User: The target is a host attachment protein from Alphaproteobacteria, possibly just one domain of it, and the binder is an antibody Fv.

Target sequence: MSSKLIVVADAKNAIFYKAVGLKVTEQNSQINADEFNIAHKHPPRREGFNHIGSTPSHYFDPRSEFKSLERDDFCKEVVNHIDSVCNHEKFDELIIVAEPKTLGDIRSNLNPKLKTLVTKEISKDLIHADKISIENHVFSN

Starting Fv: VH: QVQLQQPGAELVKPGASVKLSCKASGYIFTFHVMNWVKQRPGQGLEWIGNIYAYRGITHYNEKFKNKATLTVDTSSSTAYMQLSSLTSDDSAVYYCANRIVDNFYWGQGTLVTVSA VL: DIVMTQAAPSVPVTPGESVSISCRSSKSVDLNYINNNLYWFLQRPGQSPQLLIYRISNRASGVPDRFSGSGSGTAFTLRISRVEAEDVGVYYCLQYYRGLLTFGAGTKLELK

Here is the predicted structure of the unmutated complex.
Amino acid sequence: MSSKLIVVADAKNAIFYKAVGLKVTEQNSQINADEFNIAHKHPPRREGFNHIGSTPSHYFDPRSEFKSLERDDFCKEVVNHIDSVCNHEKFDELIIVAEPKTLGDIRSNLNPKLKTLVTKEISKDLIHADKISIENHVFSN
Amino acid sequence: QVQLQQPGAELVKPGASVKLSCKASGYIFTFHVMNWVKQRPGQGLEWIGNIYAYRGITHYNEKFKNKATLTVDTSSSTAYMQLSSLTSDDSAVYYCANRIVDNFYWGQGTLVTVSA
Amino acid sequence: DIVMTQAAPSVPVTPGESVSISCRSSKSVDLNYINNNLYWFLQRPGQSPQLLIYRISNRASGVPDRFSGSGSGTAFTLRISRVEAEDVGVYYCLQYYRGLLTFGAGTKLELK
């Protein structure tokens, strides 16, 4: 039977499930951006930066830029956690479920070994779904 | 089977420091957050703080951030809490507790007695 | 910061009766945020706390079905039907929110 790691993520949360065959057998772990202090890594640059030496880029909407940086930082931690889980236990397949922007960020941060394990990507925000709903989305034709 | 092993008791003098240990087994130490909780005799439970073992990232209850320091040794799957500048108010049972997904597991607690 | 209130410090009960223990939070948290959680614990005399309920209403493994949890918003309830002698102890609610844990003060269940 194929052993699978299923990662369900959004911009701030990731839930890790194990599956065998077509059944989710357990929730392995979960992580969130609060655990990595992500919001504190990218302080606002506009008006909170010393007014001397400001560049034109400092006058763009910094909240949108900070949210993109926060998502990318969290996705790096998601990939780090995938790697840690896969180093501890062998999986035949990696399945990634996330809304488009988060899915893209996770994909761009995967190393070559993990990329070879990916067999399915589902472009959907399922962070609130229960195990049965995850099974239906992942394993239905 | 998840187990959190703590020493039963520590007797310390006022003004000293003590480093409490919590050895974890039965789960992957680096995947999860370790919490520390204080309970004085006849009193309720107070959250001290936690540490994410993979990155050593800590959160502290404001009340304890100048009293407690949380660390981990991932090679031995052991979490530590150092309590500094001990007074009689620090005499309590100290638990480690591990939130693993939806579950919570508790150590047996270490009784710290601060006595001249 | 969130404060968890258990208004009753103790509740006397006769074996076989049913009892409810209340817990209120000072702030409603988004129940759709996956990392928010509300737990109930029992601490028997001389023992470590034991998990009874997670995510408001789910019983932990090995917990008898006479224990049930309910609630929403800021108000939460632990119900114990057909109380037994082994149910004596202190019951705590605990909220997890954004990396922080907040305990209620506890409610002691005592046999009459």

What is the site like?

Reply: It spans strands and helices. The strands offer I15 among polar residues such as N13, Q27 and S29. The helices carry acidic D34, E35 and E77, along with packing surfaces at F36, H81, V85 and H88.

All structures and binding effects here are computed, not measured. H: and L: mark the binder's heavy and light chains, target residues have no prefix, and numbering is sequential along each chain.

User: What happens with H:I28F and L:Y33A?

Reply: This variant is expected to be a weaker binder than the start. Originally, H:I28 rests against H88, while L:Y33 touches N13 and hydrogen-bonds to D34. Phenylalanine adds bulk, and alanine removes both ring and hydroxyl. The variant cannot be placed reliably, so its contacts are unknown.

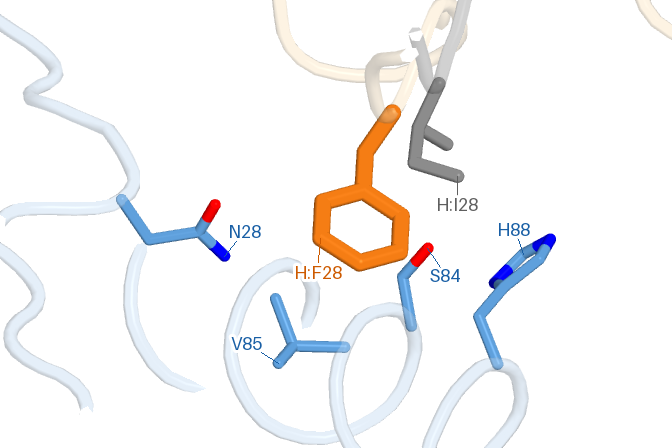
H:I28F near V85 and H88, with the old side chain gray, the new one orange and target residues blue. Throughout, dashed lines are the polar contacts of just the one model drawn; a bond that most other predictions lack is treated as absent in the text.

User: How about H:T30D with L:I34V?

Reply: A weaker binder is expected. H:T30 only grazes S84, whereas L:I34 lies against N13 and I15. The shorter valine may cover that strand surface less well, but there is no dependable pose to separate the two mutations.

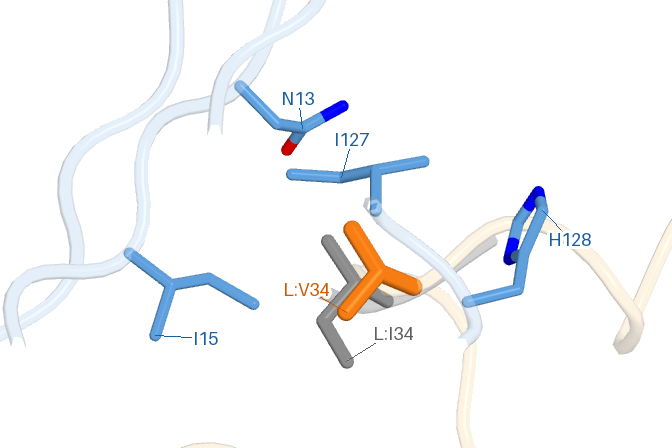
L:I34V beside N13, I15, I127 and H128.

User: And H:R99Y with L:R55K?

Reply: That pair is also expected to make a weaker binder. H:R99 brushes Q30 and E35, and L:R55 has no consistent target contact in the starting design. Tyrosine removes a positive charge near an acid, which could matter, though the new binding geometry is uncertain.

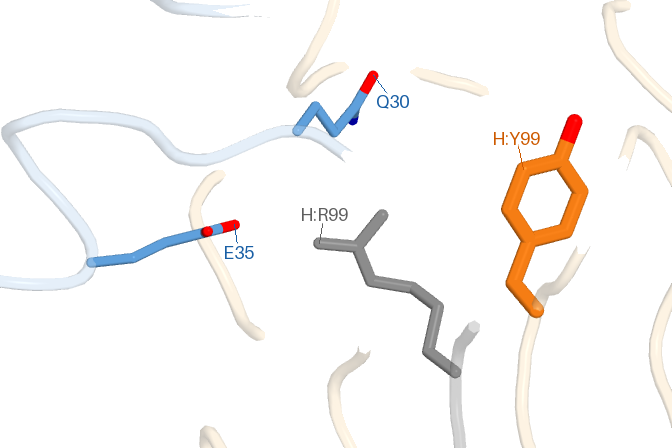
H:R99Y with Q30 and E35.

User: What do H:Y52N and H:R55K do?

Reply: They are expected to give a weaker binder. H:Y52 packs against F36, and H:R55 forms a salt bridge with E77. Asparagine gives up the aromatic surface, while lysine keeps the charge but lacks arginine's broad hydrogen-bonding group. Without a trustworthy pose, either remains a possible cause.

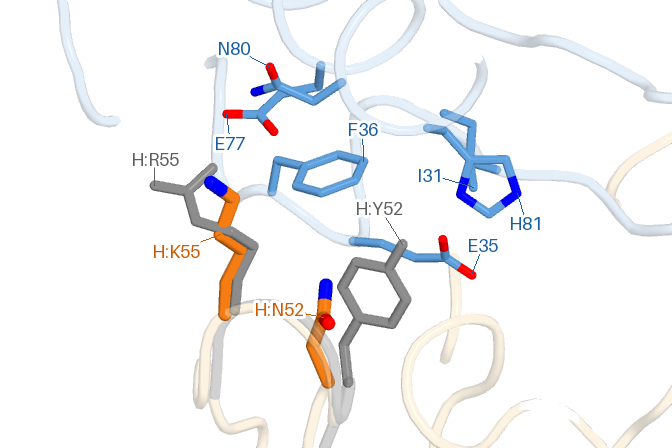
H:Y52N and H:R55K laid onto the earlier pose, near E35, F36 and E77.

User: What about leucines, H:Y54L and L:Y33L?

Reply: The expectation is a weaker binder, so the start remains the running best. H:Y54 leans on N80, and L:Y33 meets N13 and D34. Leucine is hydrophobic but cannot reproduce tyrosine's side-chain hydrogen bond to D34. Where the leucines settle is unresolved.

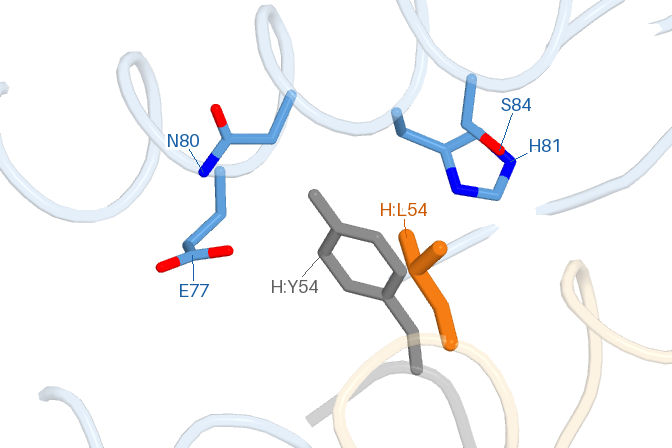
H:Y54L among E77, N80, H81 and S84.

User: How does H:H32N with L:R98K fare?

Reply: It is expected to be a stronger binder and becomes the running best. H:N32 keeps histidine's contact with S29 and adds a hydrogen bond to the N28 backbone, a good use of a small amide beside a strand. L:K98 loses arginine's salt bridge to D34 and only skims E35.

The pose also shifts. H:I28 moves from H88 to N28 and V85, H:V33 meets F36, H:F31 leaves V85, and H:Y54 leaves N80. The new hydrogen bond plausibly helps, but neither mutation can take sole credit.

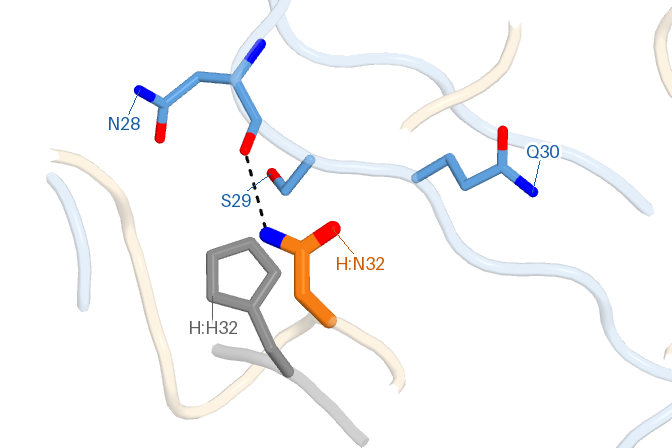
H:H32N alongside N28, S29 and Q30.

User: From there, what about H:R55G and L:G99R?

Reply: This one is expected to be a much weaker binder. Glycine cannot keep the H:R55 salt bridge to E77. L:G99 hydrogen-bonds to E35 through its backbone, and a large side chain might distort that loop. No reliable pose emerges to check this.

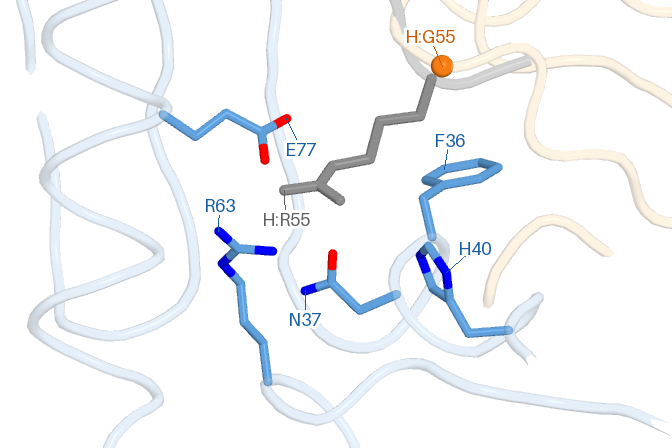
H:R55G laid onto the earlier pose, near F36, R63 and E77.

User: And L:Y97D with L:K98R?

Reply: Together they are expected to yield a weaker binder. Neither L:Y97 nor L:D97 engages the target steadily, and the restored arginine grazes E35 just as lysine does. L:Y96 gains packing against E35. These contacts do not explain the decline.

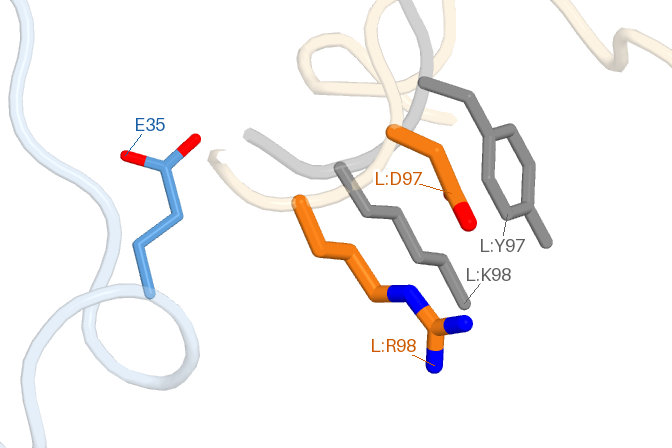
L:K98R and L:Y97D with E35.

User: What if H:R55H accompanies L:G99R?

Reply: A much weaker binder is expected, with no dependable placement. Histidine is shorter than arginine and mostly neutral, so it is a poor substitute opposite E77. However, this variant shares L:G99R with the H:R55G variant, so disturbing the backbone bond to E35 could account for both results.

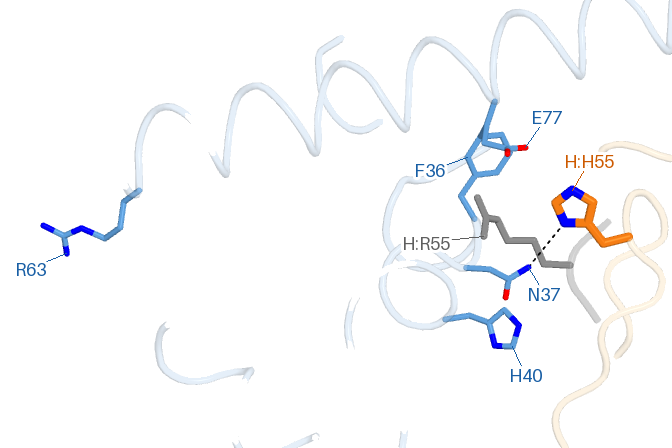
H:R55H near F36, R63 and E77.

User: What does L:I34P do alone?

Reply: It is expected to make a stronger binder and is carried forward. In this CDR-L1 position, isoleucine contacts N13, I15 and H128. Proline keeps N13 and I15 and exchanges H128 for Q30 and I127. Its compact ring may fit this patch while restraining the loop.

Elsewhere, H:I28 returns from N28 to H88, H:H59 packs against E35, and H:D102 against Q27. Backbone hydrogen bonds from H:V101 to Q30 and L:G99 to E35 disappear. The gain belongs to proline, though part of it may be indirect.

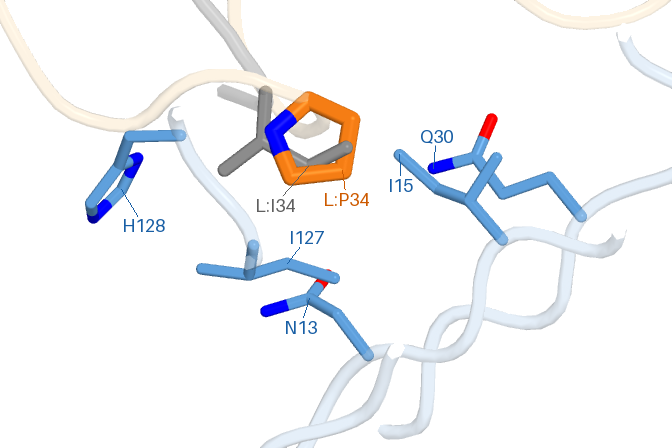
L:I34P amid N13, I15, Q30, I127 and H128.

User: How about L:Y33Q with L:P34K?

Reply: The variant is expected to be a much weaker binder. In the running best, L:Y33 hydrogen-bonds to Q27 and holds H128 through packing and a backbone bond, but glutamine finds no steady partner. Lysine abandons proline's patch for packing and a backbone bond at H128. The pose shifts, and a new H:R99 salt bridge to E35 apparently cannot offset the losses.

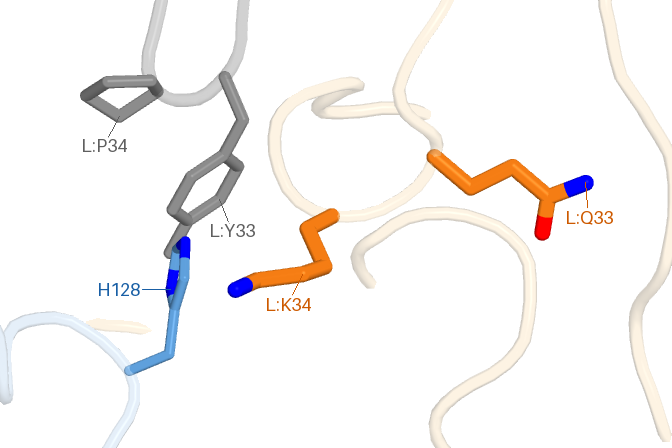
L:P34K and L:Y33Q near H128, with the old binder laid onto the new pose.

User: What comes of H:T30D and H:V33P?

Reply: A stronger binder is expected, and both join the running best. Neither new CDR-H1 residue contacts the target consistently, and valine's packing against F36 is lost. Instead, H:Y54 reaches F36, while H:Y52 trades its hydrogen bond to H81 for bonding and packing with E35. This suggests an indirect effect through loop shape, with each mutation's share unknown.

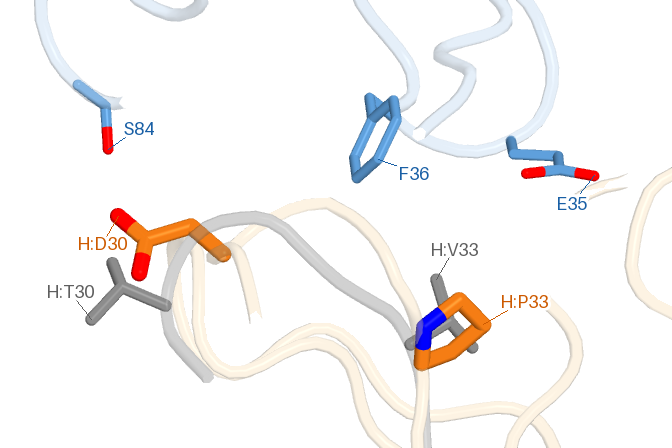
H:V33P and H:T30D with E35, F36 and S84.

User: And H:I28L with H:Y52K?

Reply: This is expected to be a stronger binder, making it the new running best. H:I28 has no steady contact by this stage, whereas the differently branched leucine reaches N28 and V85. H:K52 replaces tyrosine's contacts at E35 and F36 with a salt bridge to E35, matching that helix's acidity.

H:D30 now hydrogen-bonds to H88, and H:F31 gains V85 and H88, although H:Y54 lets go of E77. Better packing and charge pairing may both contribute.

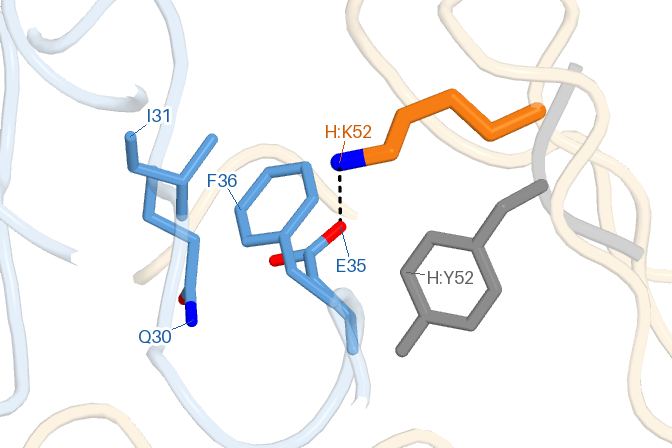
H:Y52K near Q30, I31, E35 and F36.

User: What about H:F31Y and L:P34T?

Reply: They are expected to produce a much weaker binder. H:F31 lies along H81, S84, V85 and H88, but tyrosine retains only H81 and S84, perhaps because its hydroxyl fits poorly. Threonine keeps just I15 from proline's patch. The H:D30 bond to H88 also goes, so both chains give up contacts.

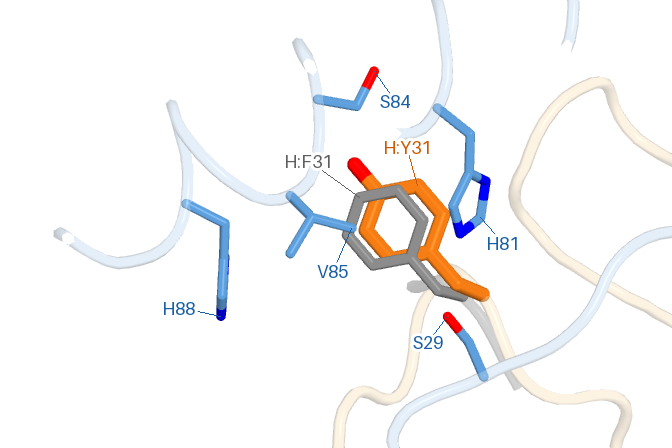
H:F31Y beside H81, S84, V85 and H88.

User: How do H:D102A and L:Y96N compare with the running best?

Reply: The result is expected to be a much weaker binder. H:D102, in CDR-H3, holds Q27 through packing and both backbone and side-chain hydrogen bonds, none of which survives with alanine. L:N96 loses tyrosine's faint contact with Q30. H:V101 also leaves Q27, and H:R99 loses its bond to Q30, suggesting a wider loosening along the strand.

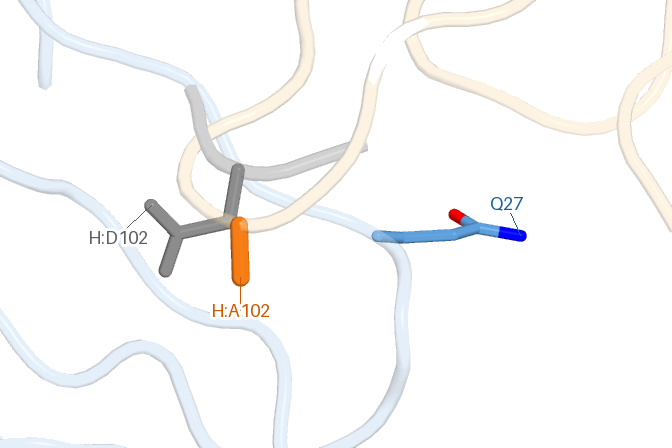
H:D102A with Q27.

User: What happens with L:Y33S and L:N35L?

Reply: Expect a much weaker binder from this pair. L:Y33 now covers I15 and H128, while serine offers only a hydrogen bond to H128. L:N35 hydrogen-bonds to N13 and N32, and leucine substitutes packing against N13, I15 and I127. Meanwhile L:P34 loses N13 and I127, so leucine may be displacing its neighbor as well as sacrificing polar bonds.

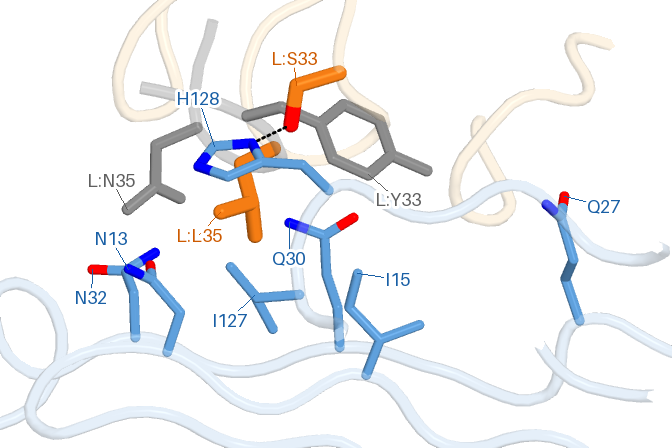
L:N35L and L:Y33S among N13, I15, N32, I127 and H128.

User: And L:R55S by itself?

Reply: That single mutation is expected to give a much weaker binder. In the running best, this CDR-L2 arginine hydrogen-bonds to the H128 backbone, which serine seems too short to reach. H:V101 also loses its packing against Q27, and H:D102 its hydrogen bonds there. Arginine may therefore help position CDR-H3. That would fit the earlier L:R55K variant too, although its second mutation clouds the comparison.

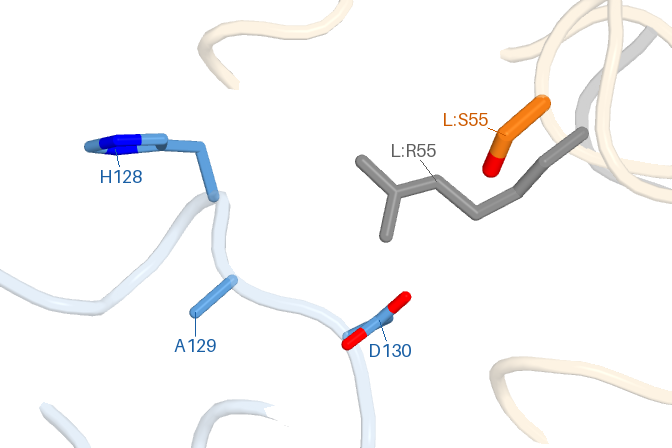
L:R55S near H128, A129 and D130.

User: Which design is best overall?

Reply: The one carrying H:I28L, H:T30D, H:H32N, H:V33P, H:Y52K, L:I34P and L:R98K. It is expected to be a much stronger binder than the start, and its interface is predicted with confidence.

Final Fv: VH: QVQLQQPGAELVKPGASVKLSCKASGYLFDFNPMNWVKQRPGQGLEWIGNIKAYRGITHYNEKFKNKATLTVDTSSSTAYMQLSSLTSDDSAVYYCANRIVDNFYWGQGTLVTVSA VL: DIVMTQAAPSVPVTPGESVSISCRSSKSVDLNYPNNNLYWFLQRPGQSPQLLIYRISNRASGVPDRFSGSGSGTAFTLRISRVEAEDVGVYYCLQYYKGLLTFGAGTKLELK

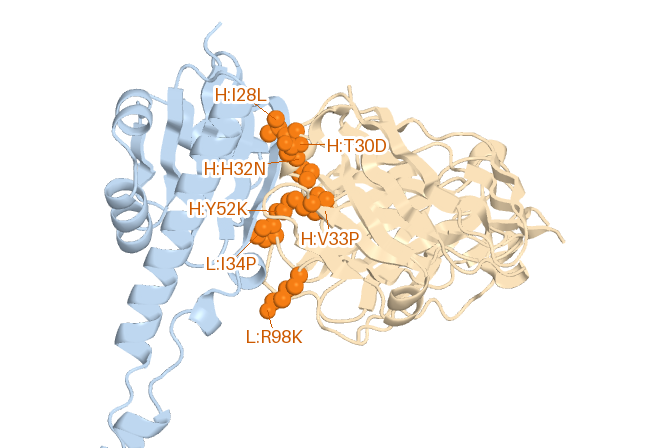
The whole final complex, with the target pale blue, the binder pale orange and side chains that differ from the start as orange spheres.

User: What does this target want from a binder?

Reply: On the helices, the predictions favor nonpolar H:L28 and H:F31 around V85, aromatic H:Y54 against H81 and S84, and a hydrogen-bond partner for H88 at H:D30. They also favor positive charges facing the acids: H:K52 with E35, H:R55 with E77, and L:K98, which reaches D34 in the final complex.

Along the strands, they favor short polar side chains, with H:N32 bonding to the N28 backbone, H:D102 to Q27, and L:N35 to N13 and N32. Around I15 and the H128 loop, they favor packing from H:V101, aromatic L:Y33 and compact L:P34, plus the long hydrogen-bond donor L:R55.

Only L:P34 and L:R55 are supported by single mutations, and the rest is inferred from pairs and contacts. With that limit, the predictions argue against shortening either chain's R55, removing the L:Y33 ring, making H:F31 or L:P34 more polar, stripping the polar groups from H:D102 or L:N35, or putting arginine in place of L:G99.